# Reading a mixed, charged sheet: a three-helix minibinder against a Gemmata carboxypeptidase regulatory-like domain

The target is a carboxypeptidase regulatory-like domain-containing protein from Gemmata, and the binder is a 76-residue minibinder built from three helices. All the structures and outcomes below come from computation, not from measurement.

The site is chemically awkward. Its strands offer a few greasy side chains, but these sit among acidic and basic ones, and the loops at its edges expose glycines and backbone polar groups. A binder must cover the greasy patches without burying charges that have no partner, and it must meet the loops with groups that suit them.

Target sequence: MSTDIRLARALALALVPALAAGCTRGEGGHPTAGQVVWSGGQLGGHFVEVTRVDDLSVRGFGTIGPDGRFALERLVDGKTVPGLPPGEYQARLILTDEGDGQAKKPNVPARYLDQKTAGWRVTVPAPGDVTLTVAPK

Starting binder sequence: DEEEVYEKYREKFLDLAREEAADKGYDEDELEEKAEKILRKAIRALKKSNSNKVDARKFYILLRQYFYQELAKFLQ

A model of the two together, with the target as the first chain:
């Protein structure tokens, strides 16, 4: 380190703006993906919704693919952004008859339509893929 | 057509607002008025942000997300 004025030492104070930059780094969200597992039918085209337990305005959603997989996103200023802020989330299924009509709504147990009864918790950052299992009854 | 979309979703989103506010003691008429304004705002905002390339399923889930974000500000 030939310039041992090490701009970092003296500039550690001048680089204090990095503190503010560090604060914004956590706001980008953490990738959170997984799958819904249900032996009773297909959930493709429906959604997983997650809501942070300490702040109901912090929500995410994921479209369930044909294989049950989803990747969670959030809405920011009218646009979707992948990933979630850190926290503890409760999850539920959101079933919709948009596009396909009511005949395509799967008959999942009603407990999974309410985050308070589904019994699903998602911790962000997640240690790995999230598995949301729908019990057979 | 914002009015057509609004009429399609109005009753459902009023029910969502009532469920969300059930334990908070809000005046029901005030809640309904606020929820209606939020729904119209959300429809307008999402149509502008997403052009016309979002299908009905995607639009619905985005509408729910926007609605809850704004409703939470009202409910605290």
């Amino acid at each position: 380190m030939s310039t041992d004025i090490r701009l970092a030492r003296a500039l550690a104070l001048a680089l204090v703006p990095a503190l503010a930059a560090g604060c914004t780094r956590g706001e980008g969200g953490h990738p959170t993906a997984g799958q819904v597992v249900w032996s009773g039918g297909q959930l493709g085209g429906h959604f997983v919704e997650v809501t942070r337990v300490d702040d109901l305005s912090v929500r995410g959603f994921g479209t369930i693919g044909p294989d049950g997989r989803f990747a969670l996103e959030r809405l920011v200023d009218g646009k979707t952004v992948p990933g979630l802020p850190p926290g503890e989330y409760q999850a539920r299924l959101i079933l919709t008859d948009e596009g396909d009509g009511q005949a395509k709504k799967p008959n999942v147990p009603a407990r999974y339509l309410d985050q308070k009864t589904a019994g699903w918790r998602v911790t962000v950052p997640a240690p790995g893929d999230v598995t949301l299992t729908v019990a057979p009854k | 057509d914002e009015e057509e979309v609004y009429e399609k979703y109005r009753e459902k989103f009023l029910d969502l607002a009532r469920e969300e506010a059930a334990d908070k003691g809000y005046d029901e008429d005030e809640l309904e008025e606020k929820a209606e304004k939020i729904l119209r705002k959300a429809i307008r905002a999402l149509k502008k942000s997403n052009s016309n390339k979002v299908d009905a399923r995607k639009f619905y889930i985005l509408l729910r997300q926007y609605f809850y974000q704004e409703l939470a500000k009202f409910l605290q």

On the target, F47, F61, L75 and I94 are the greasy features, E49, R59, E73, R92 and E98 the charged ones, and G78 the key loop residue. Binder helix 3 lies across the strands. Helix 1 reaches E98, and helix 2 meets the loop at G78. The starting design is the first incumbent.

## 1. K58P and Q65M

Both mutations fall on helix 3. K58 lies against the target's F61. Q65 hydrogen-bonds to E49 and also covers F61 and L75.

The double mutant is predicted to bind far more weakly, so the incumbent stays. P58 has no lasting contact with the target, while M65 still covers F61 and L75 and adds R59 and G60. The binder's K8 also loses its salt bridge with E98. Proline fits poorly inside a helix, so a disturbed helix 3 is a plausible cause, though the pair was not separated.

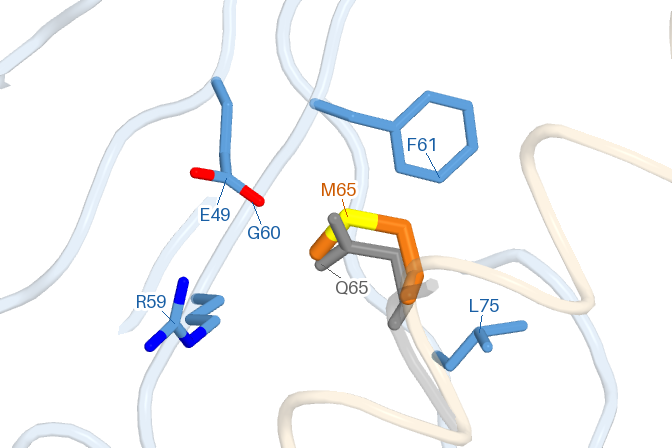
Close-up of Q65M, with the old side chain in gray, the new one in orange and target residues E49, R59, G60, F61 and L75 in blue. In every panel, a dashed line is a polar contact in that particular model; the description keeps to bonds found in a majority of the models.

## 2. S49I and N50H

These neighbors sit on helix 2, facing the loop. S49 rests against the target's G78, and N50 hydrogen-bonds to the backbone of that same glycine.

With both mutations, the design is predicted to bind more tightly and becomes the incumbent. I49 now reaches K79 as well as G78, and H50 keeps the hydrogen bond to the G78 backbone. A likely reason is that isoleucine buries more greasy surface than serine while the polar link beside it survives. The two changes arrived together, so neither can claim the gain.

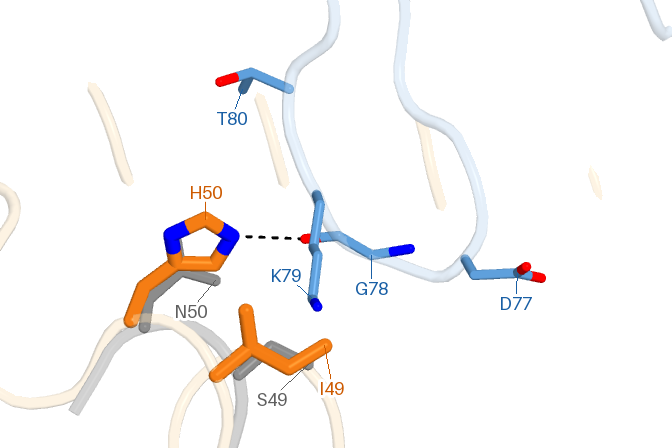
Close-up of S49I and N50H, with target residues D77, G78, K79 and T80.

## 3. Y60H and L62F

Back on helix 3, Y60 lies over the target's T96 and E98, and L62 sits against F61.

The pair is predicted to bind more weakly than the incumbent and is dropped. H60 only grazes T96 and E98. F62 does the opposite, spreading from F61 to L75 and T80. Since the larger residue at 62 gains contact, the lost cover at 60 is the likelier cost, but this pairing cannot prove it.

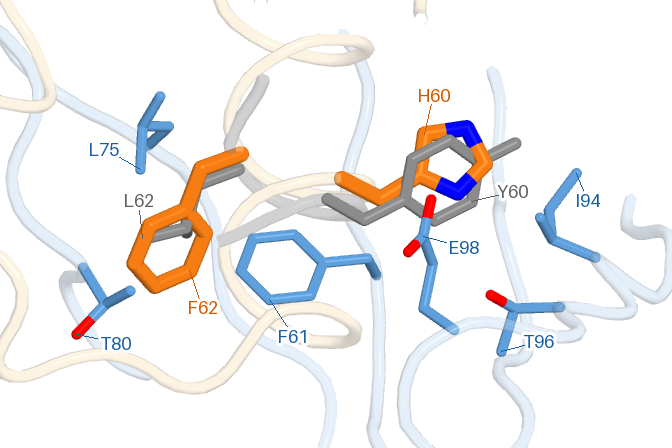
Close-up of L62F and Y60H, with target residues F61, L75, T80, I94, T96 and E98.

## 4. Y9L and K58L

Y9, on helix 1, hydrogen-bonds to the target's E98 and lies against it. K58, on helix 3, forms a salt bridge with E73 in the incumbent. Leucine replaces both.

The prediction barely moves: this version is expected to bind about as tightly, and the incumbent stays. L9 makes no lasting contact, and L58 trades the salt bridge for a place against F47. Greasy contact at 58 may offset the polar contacts that disappear, which would make both positions fairly forgiving.

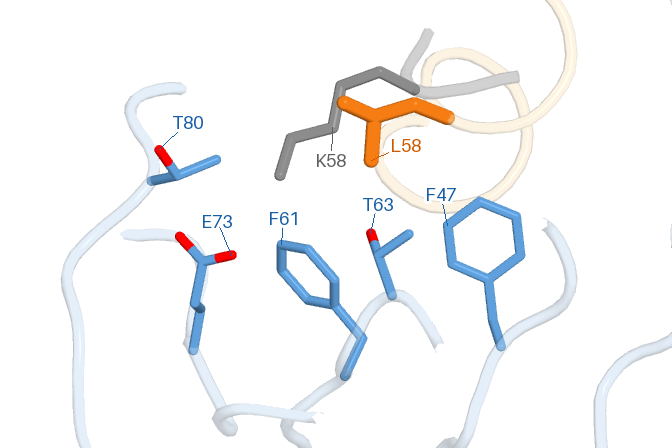
Close-up of K58L, with target residues F47, F61, T63, E73 and T80.

## 5. Y60Q and R64S

Y60 again covers T96 and E98. R64, one turn further along helix 3, lies against the target's I94, with its positive charge close to that of R92.

This design is predicted to bind more weakly, and the incumbent is kept. Q60 and S64 are both reduced to glancing contact, the first with T96 and E98, the second with E49. Small or polar side chains probably cover too little here. Removing the charge near R92 does not rescue the design when the cover over I94 goes with it.

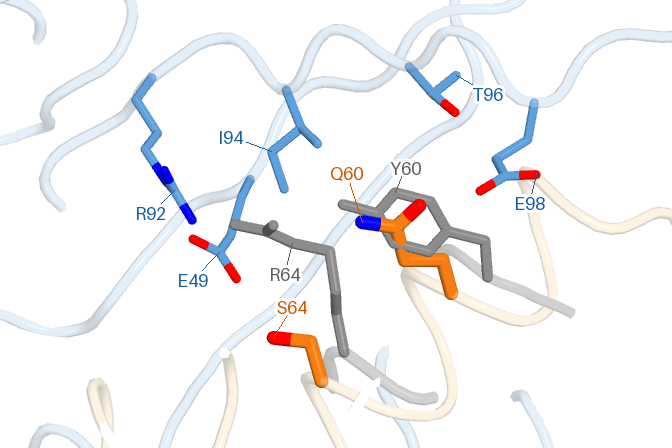
Close-up of Y60Q and R64S, with target residues E49, R92, I94, T96 and E98.

## 6. K8R and L46Q

K8, on helix 1, forms a salt bridge with the target's E98. L46, on helix 2, rests against G78.

Together the mutations are predicted to weaken binding, and the incumbent holds. R8 keeps the salt bridge, as expected when one positive side chain replaces another. Q46 merely skims L75 and G78, and nearby H50 loses its hydrogen bond to the G78 backbone. The contacts therefore point toward the loss of a greasy residue at 46, without isolating it.

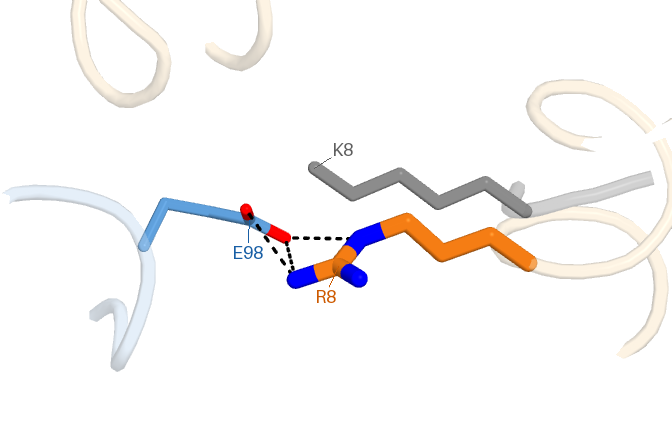
Close-up of K8R, with target residue E98.

## 7. D23E and Y68L

D23 lies in the loop after helix 1 and has no lasting contact with the target. Y68, on helix 3, lies against R59 and hydrogen-bonds to R92.

The new version is predicted to bind more tightly, and it replaces the incumbent. E23 still touches nothing steadily. L68 keeps its place against R59 but gives up the hydrogen bond to R92, while E20 of the binder now forms a salt bridge with R92 instead of R59. Because only position 68 meets the target, it is the likelier source of the gain, yet the contacts do not explain why leucine should do better.

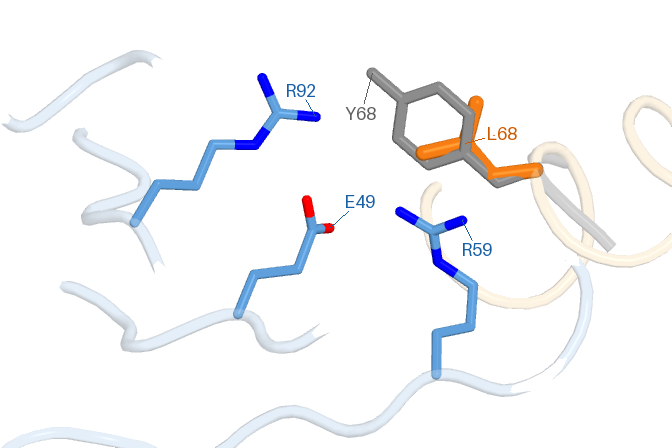
Close-up of Y68L, with target residues E49, R59 and R92.

## 8. K8Y and Y9R

This pair changes both helix 1 residues that meet E98. K8 holds it by a salt bridge, and Y9 by a hydrogen bond and close contact.

Predicted binding is about the same, and the incumbent remains. Y8 has only a slight touch on E98, but R9 forms a salt bridge with it. The positive charge has in effect moved one position along. The likely lesson is that E98 is satisfied by a basic partner from either position.

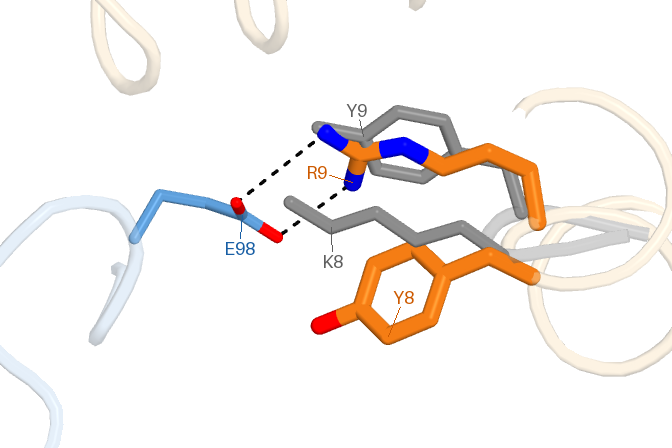
Close-up of Y9R and K8Y, with target residue E98.

## 9. I49A and R64V

I49 covers G78 and K79 of the target. R64 now forms a salt bridge with E49 while also lying against I94 and close to the like charge of R92.

The outcome is level with the incumbent, which stays in place. A49 still touches both G78 and K79. V64 loses the salt bridge and only brushes E49 and I94. Losing the charge near R92 may compensate for that, but two changes at opposite ends of the interface could also be canceling each other.

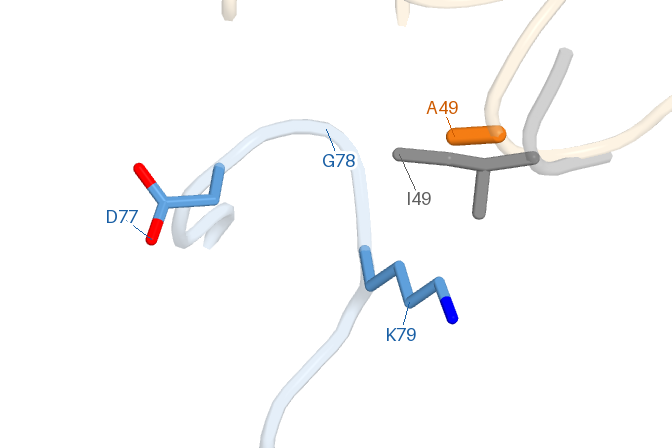
Close-up of I49A, with target residues D77, G78 and K79.

## 10. R57Q and L62A

R57, on helix 3, hydrogen-bonds to the backbone of the target's G45 and E98 and lies against G45, T96 and E98. L62 covers F61.

This double mutant is predicted to bind far more weakly, and the incumbent survives. Q57 keeps the hydrogen bond and contact at E98 but loses G45 and T96. A62 leaves F61 and just reaches L75. Both replacements are shorter than the originals, so lost reach and lost greasy cover probably both contribute, in unknown shares.

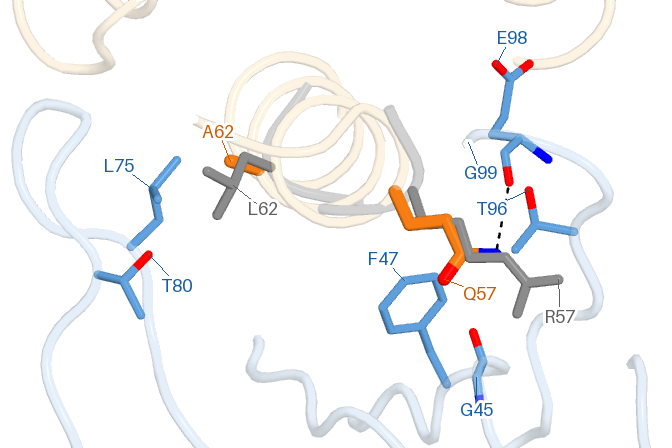
Close-up of R57Q and L62A, with target residues G45, F47, L75, T80, T96, E98 and G99.

## 11. H50I and L68Y

H50 hydrogen-bonds to the G78 backbone from helix 2. L68 lies against R59 from helix 3, and its mutation restores the original tyrosine there.

The result is predicted to be far weaker binding, so the incumbent is unchanged. I50 has no lasting contact, and its neighbors L46 and I49 lose touch with G78 and K79 respectively. Y68 recovers its hydrogen bond to R92. Isoleucine cannot replace the side-chain hydrogen bond at 50, which likely accounts for much of the drop, though the return of tyrosine may add to it.

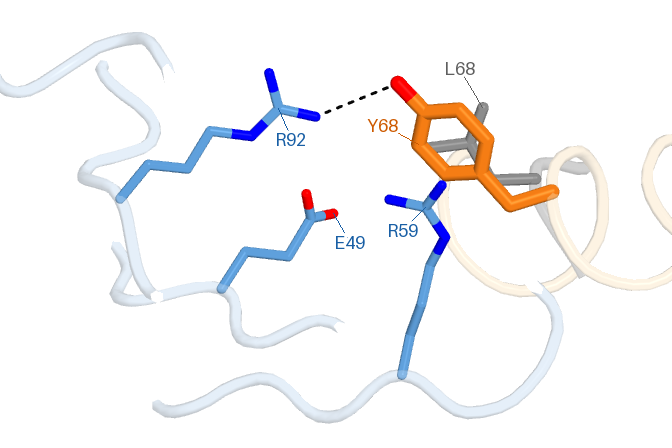
Close-up of L68Y, with target residues E49, R59 and R92.

## 12. R18Y and E36K

R18 is on helix 1 and E36 on helix 2. Neither has lasting contact with the target.

The design is predicted to bind as tightly as the incumbent, to within a small margin, and is not carried forward. Y18 and K36 stay clear of the target too. Residues this far from the interface would be expected to have little direct effect, even when one of them reverses its charge.

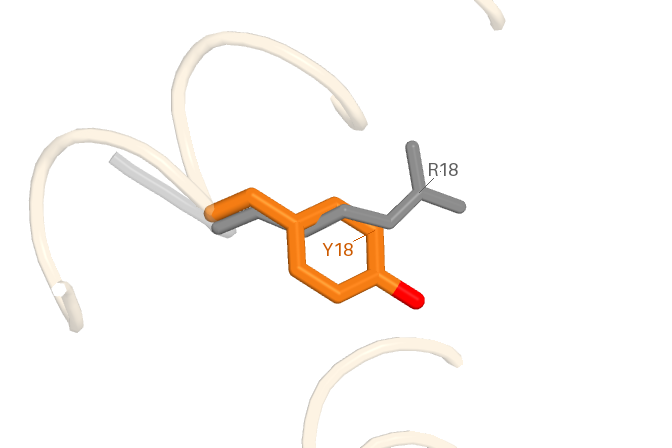
Close-up of R18Y, where no target residue is close enough to be drawn.

## 13. R64L and Q65E

R64 pairs with the target's E49 and lies against I94, but sits near R92. Its neighbor Q65 hydrogen-bonds to E49 and R59 and covers F61 and L75.

The pair is predicted to bind more tightly, and it becomes the incumbent. L64 keeps the contact with I94 without placing a positive charge by R92. E65 forms a salt bridge with R59 and still covers F61, at the price of sitting near the like-charged E49. The relief at 64 and the new pairing at 65 are both reasonable causes, and this step alone cannot divide the credit.

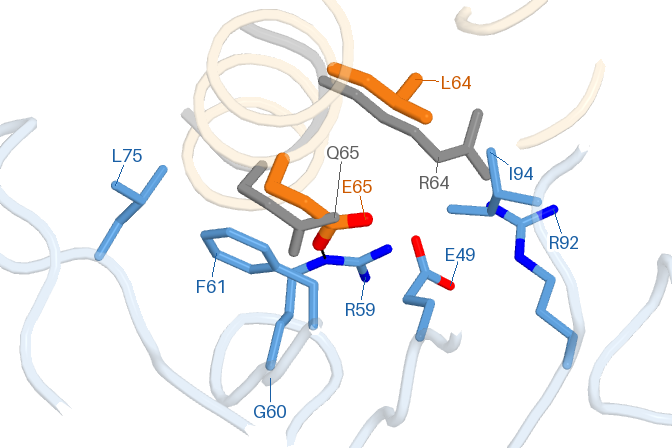
Close-up of Q65E and R64L, with target residues E49, R59, G60, F61, L75, R92 and I94.

## 14. I61M and L64R

I61 sits in the greasy center of helix 3's footprint, against F47, F61 and I94. L64 lies against I94, and its mutation brings arginine back.

Predicted binding is weaker, and the incumbent stays. M61 keeps all three of its neighbors. R64 regains its salt bridge with E49 along with its place near R92. With the contacts at 61 intact, suspicion falls on the arginine, whose charge again lies close to another positive one.

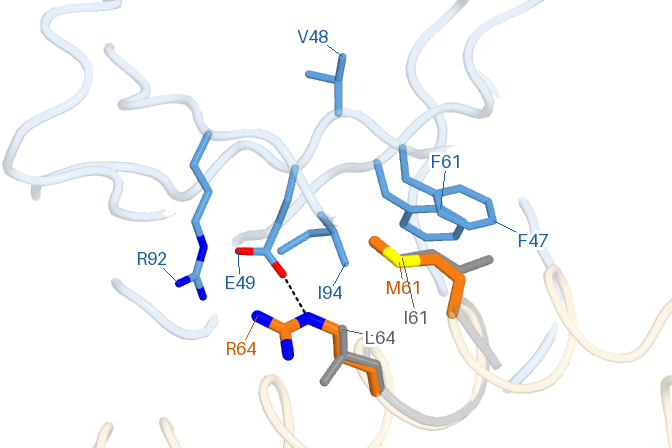
Close-up of I61M and L64R, with target residues F47, V48, E49, F61, R92 and I94.

## 15. K37M and L64R

The same arginine returns at 64, this time beside a change at K37, a helix 2 residue with no lasting contact with the target. L64, as before, rests on I94.

This design too is predicted to bind more weakly, and the incumbent remains. M37 stays out of contact, while R64 again pairs with E49, touches I94 and nears R92. Since K37 plays no visible part at the interface, this is the clearest sign that leucine suits position 64 better than arginine, probably because it avoids the repulsion.

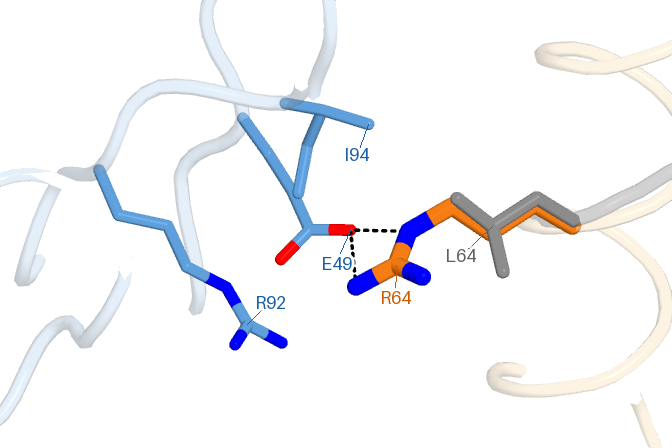
Close-up of L64R, with target residues E49, R92 and I94.

## 16. E20L and K24M

E20, near the end of helix 1, has no lasting target contact in this incumbent, and neither does K24 in the loop that follows.

Predicted binding is about the same, so nothing is carried forward. L20 and M24 also remain free of the target. With no direct contact made or lost at either position, a neutral result is unsurprising.

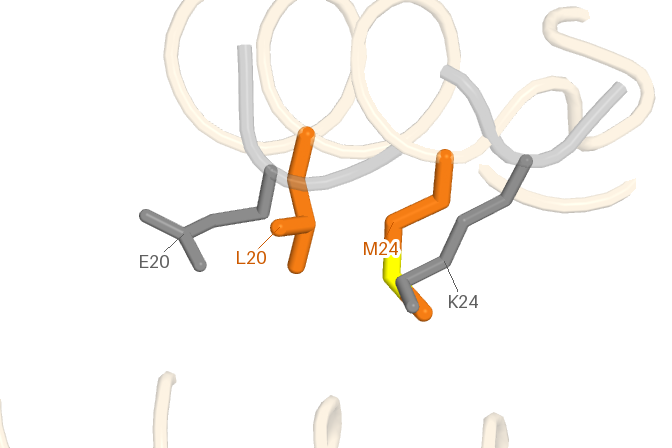
Close-up of K24M and E20L, where no target residue is close enough to be drawn.

## 17. K12R and I61M

K12, on helix 1, has no lasting target contact. I61 covers F47, F61 and I94, and methionine is placed there once more.

The design is predicted to bind about as tightly, and the incumbent is retained. R12 forms a salt bridge with E98, while M61 keeps F47 and F61 but lets go of I94. The new charge pair may offset that loss. Either way, methionine at 61 looks tolerable, which again directs the blame in step 14 toward position 64.

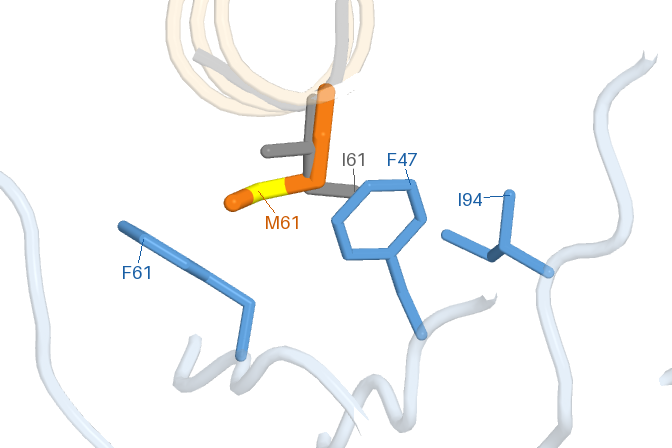
Close-up of I61M, with target residues F47, F61 and I94.

## The final design

The best design is the incumbent from step 13, carrying S49I, N50H, D23E, Y68L, R64L and Q65E. It is predicted to bind far more tightly than the starting design.

Final binder sequence: DEEEVYEKYREKFLDLAREEAAEKGYDEDELEEKAEKILRKAIRALKKIHSNKVDARKFYILLLEYFLQELAKFLQ

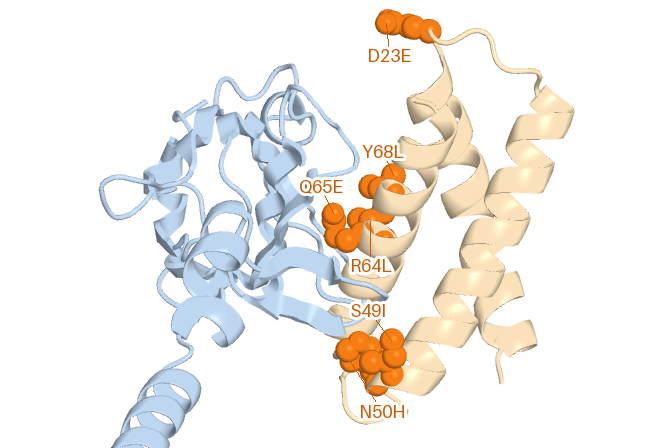
The whole final complex, with the target in pale blue, the binder in pale orange and the side chains that differ from the start as orange spheres.

## What this target wants from a binder

The predictions favor a helix 3 that presents greasy side chains to the strands and keeps its charges where they find partners. Position 64 gives the firmest lesson: leucine covers I94, whereas arginine sits close to R92 and twice accompanies weaker predicted binding. Serine there also coincides with a loss, so removing the charge is not enough without greasy cover. Next to it, glutamate at 65 can pair with R59, although its own contribution was never isolated.

Leucine at 62 and isoleucine at 61 cover F61, and methionine is an acceptable stand-in at 61. Tyrosine at 60 is worth keeping over T96 and E98, since both polar replacements came with weaker predictions. Arginine at 57 deserves the same care for its reach to the backbone of G45 and E98. Leucine at 68 appears in the better designs, for reasons the contacts leave open.

At the G78 loop, position 50 needs a side chain that can hydrogen-bond to the backbone, such as histidine or asparagine, and a greasy residue at 46 seems helpful. Position 49 tolerates either isoleucine or alanine. E98 wants a basic partner from helix 1, with some freedom about where it sits.

The things to avoid are proline within helix 3, a positive charge beside R92, and short or purely greasy replacements where a side chain holds the target's backbone. Most of these lessons rest on paired mutations, so they are best treated as strong hints to be tested one change at a time.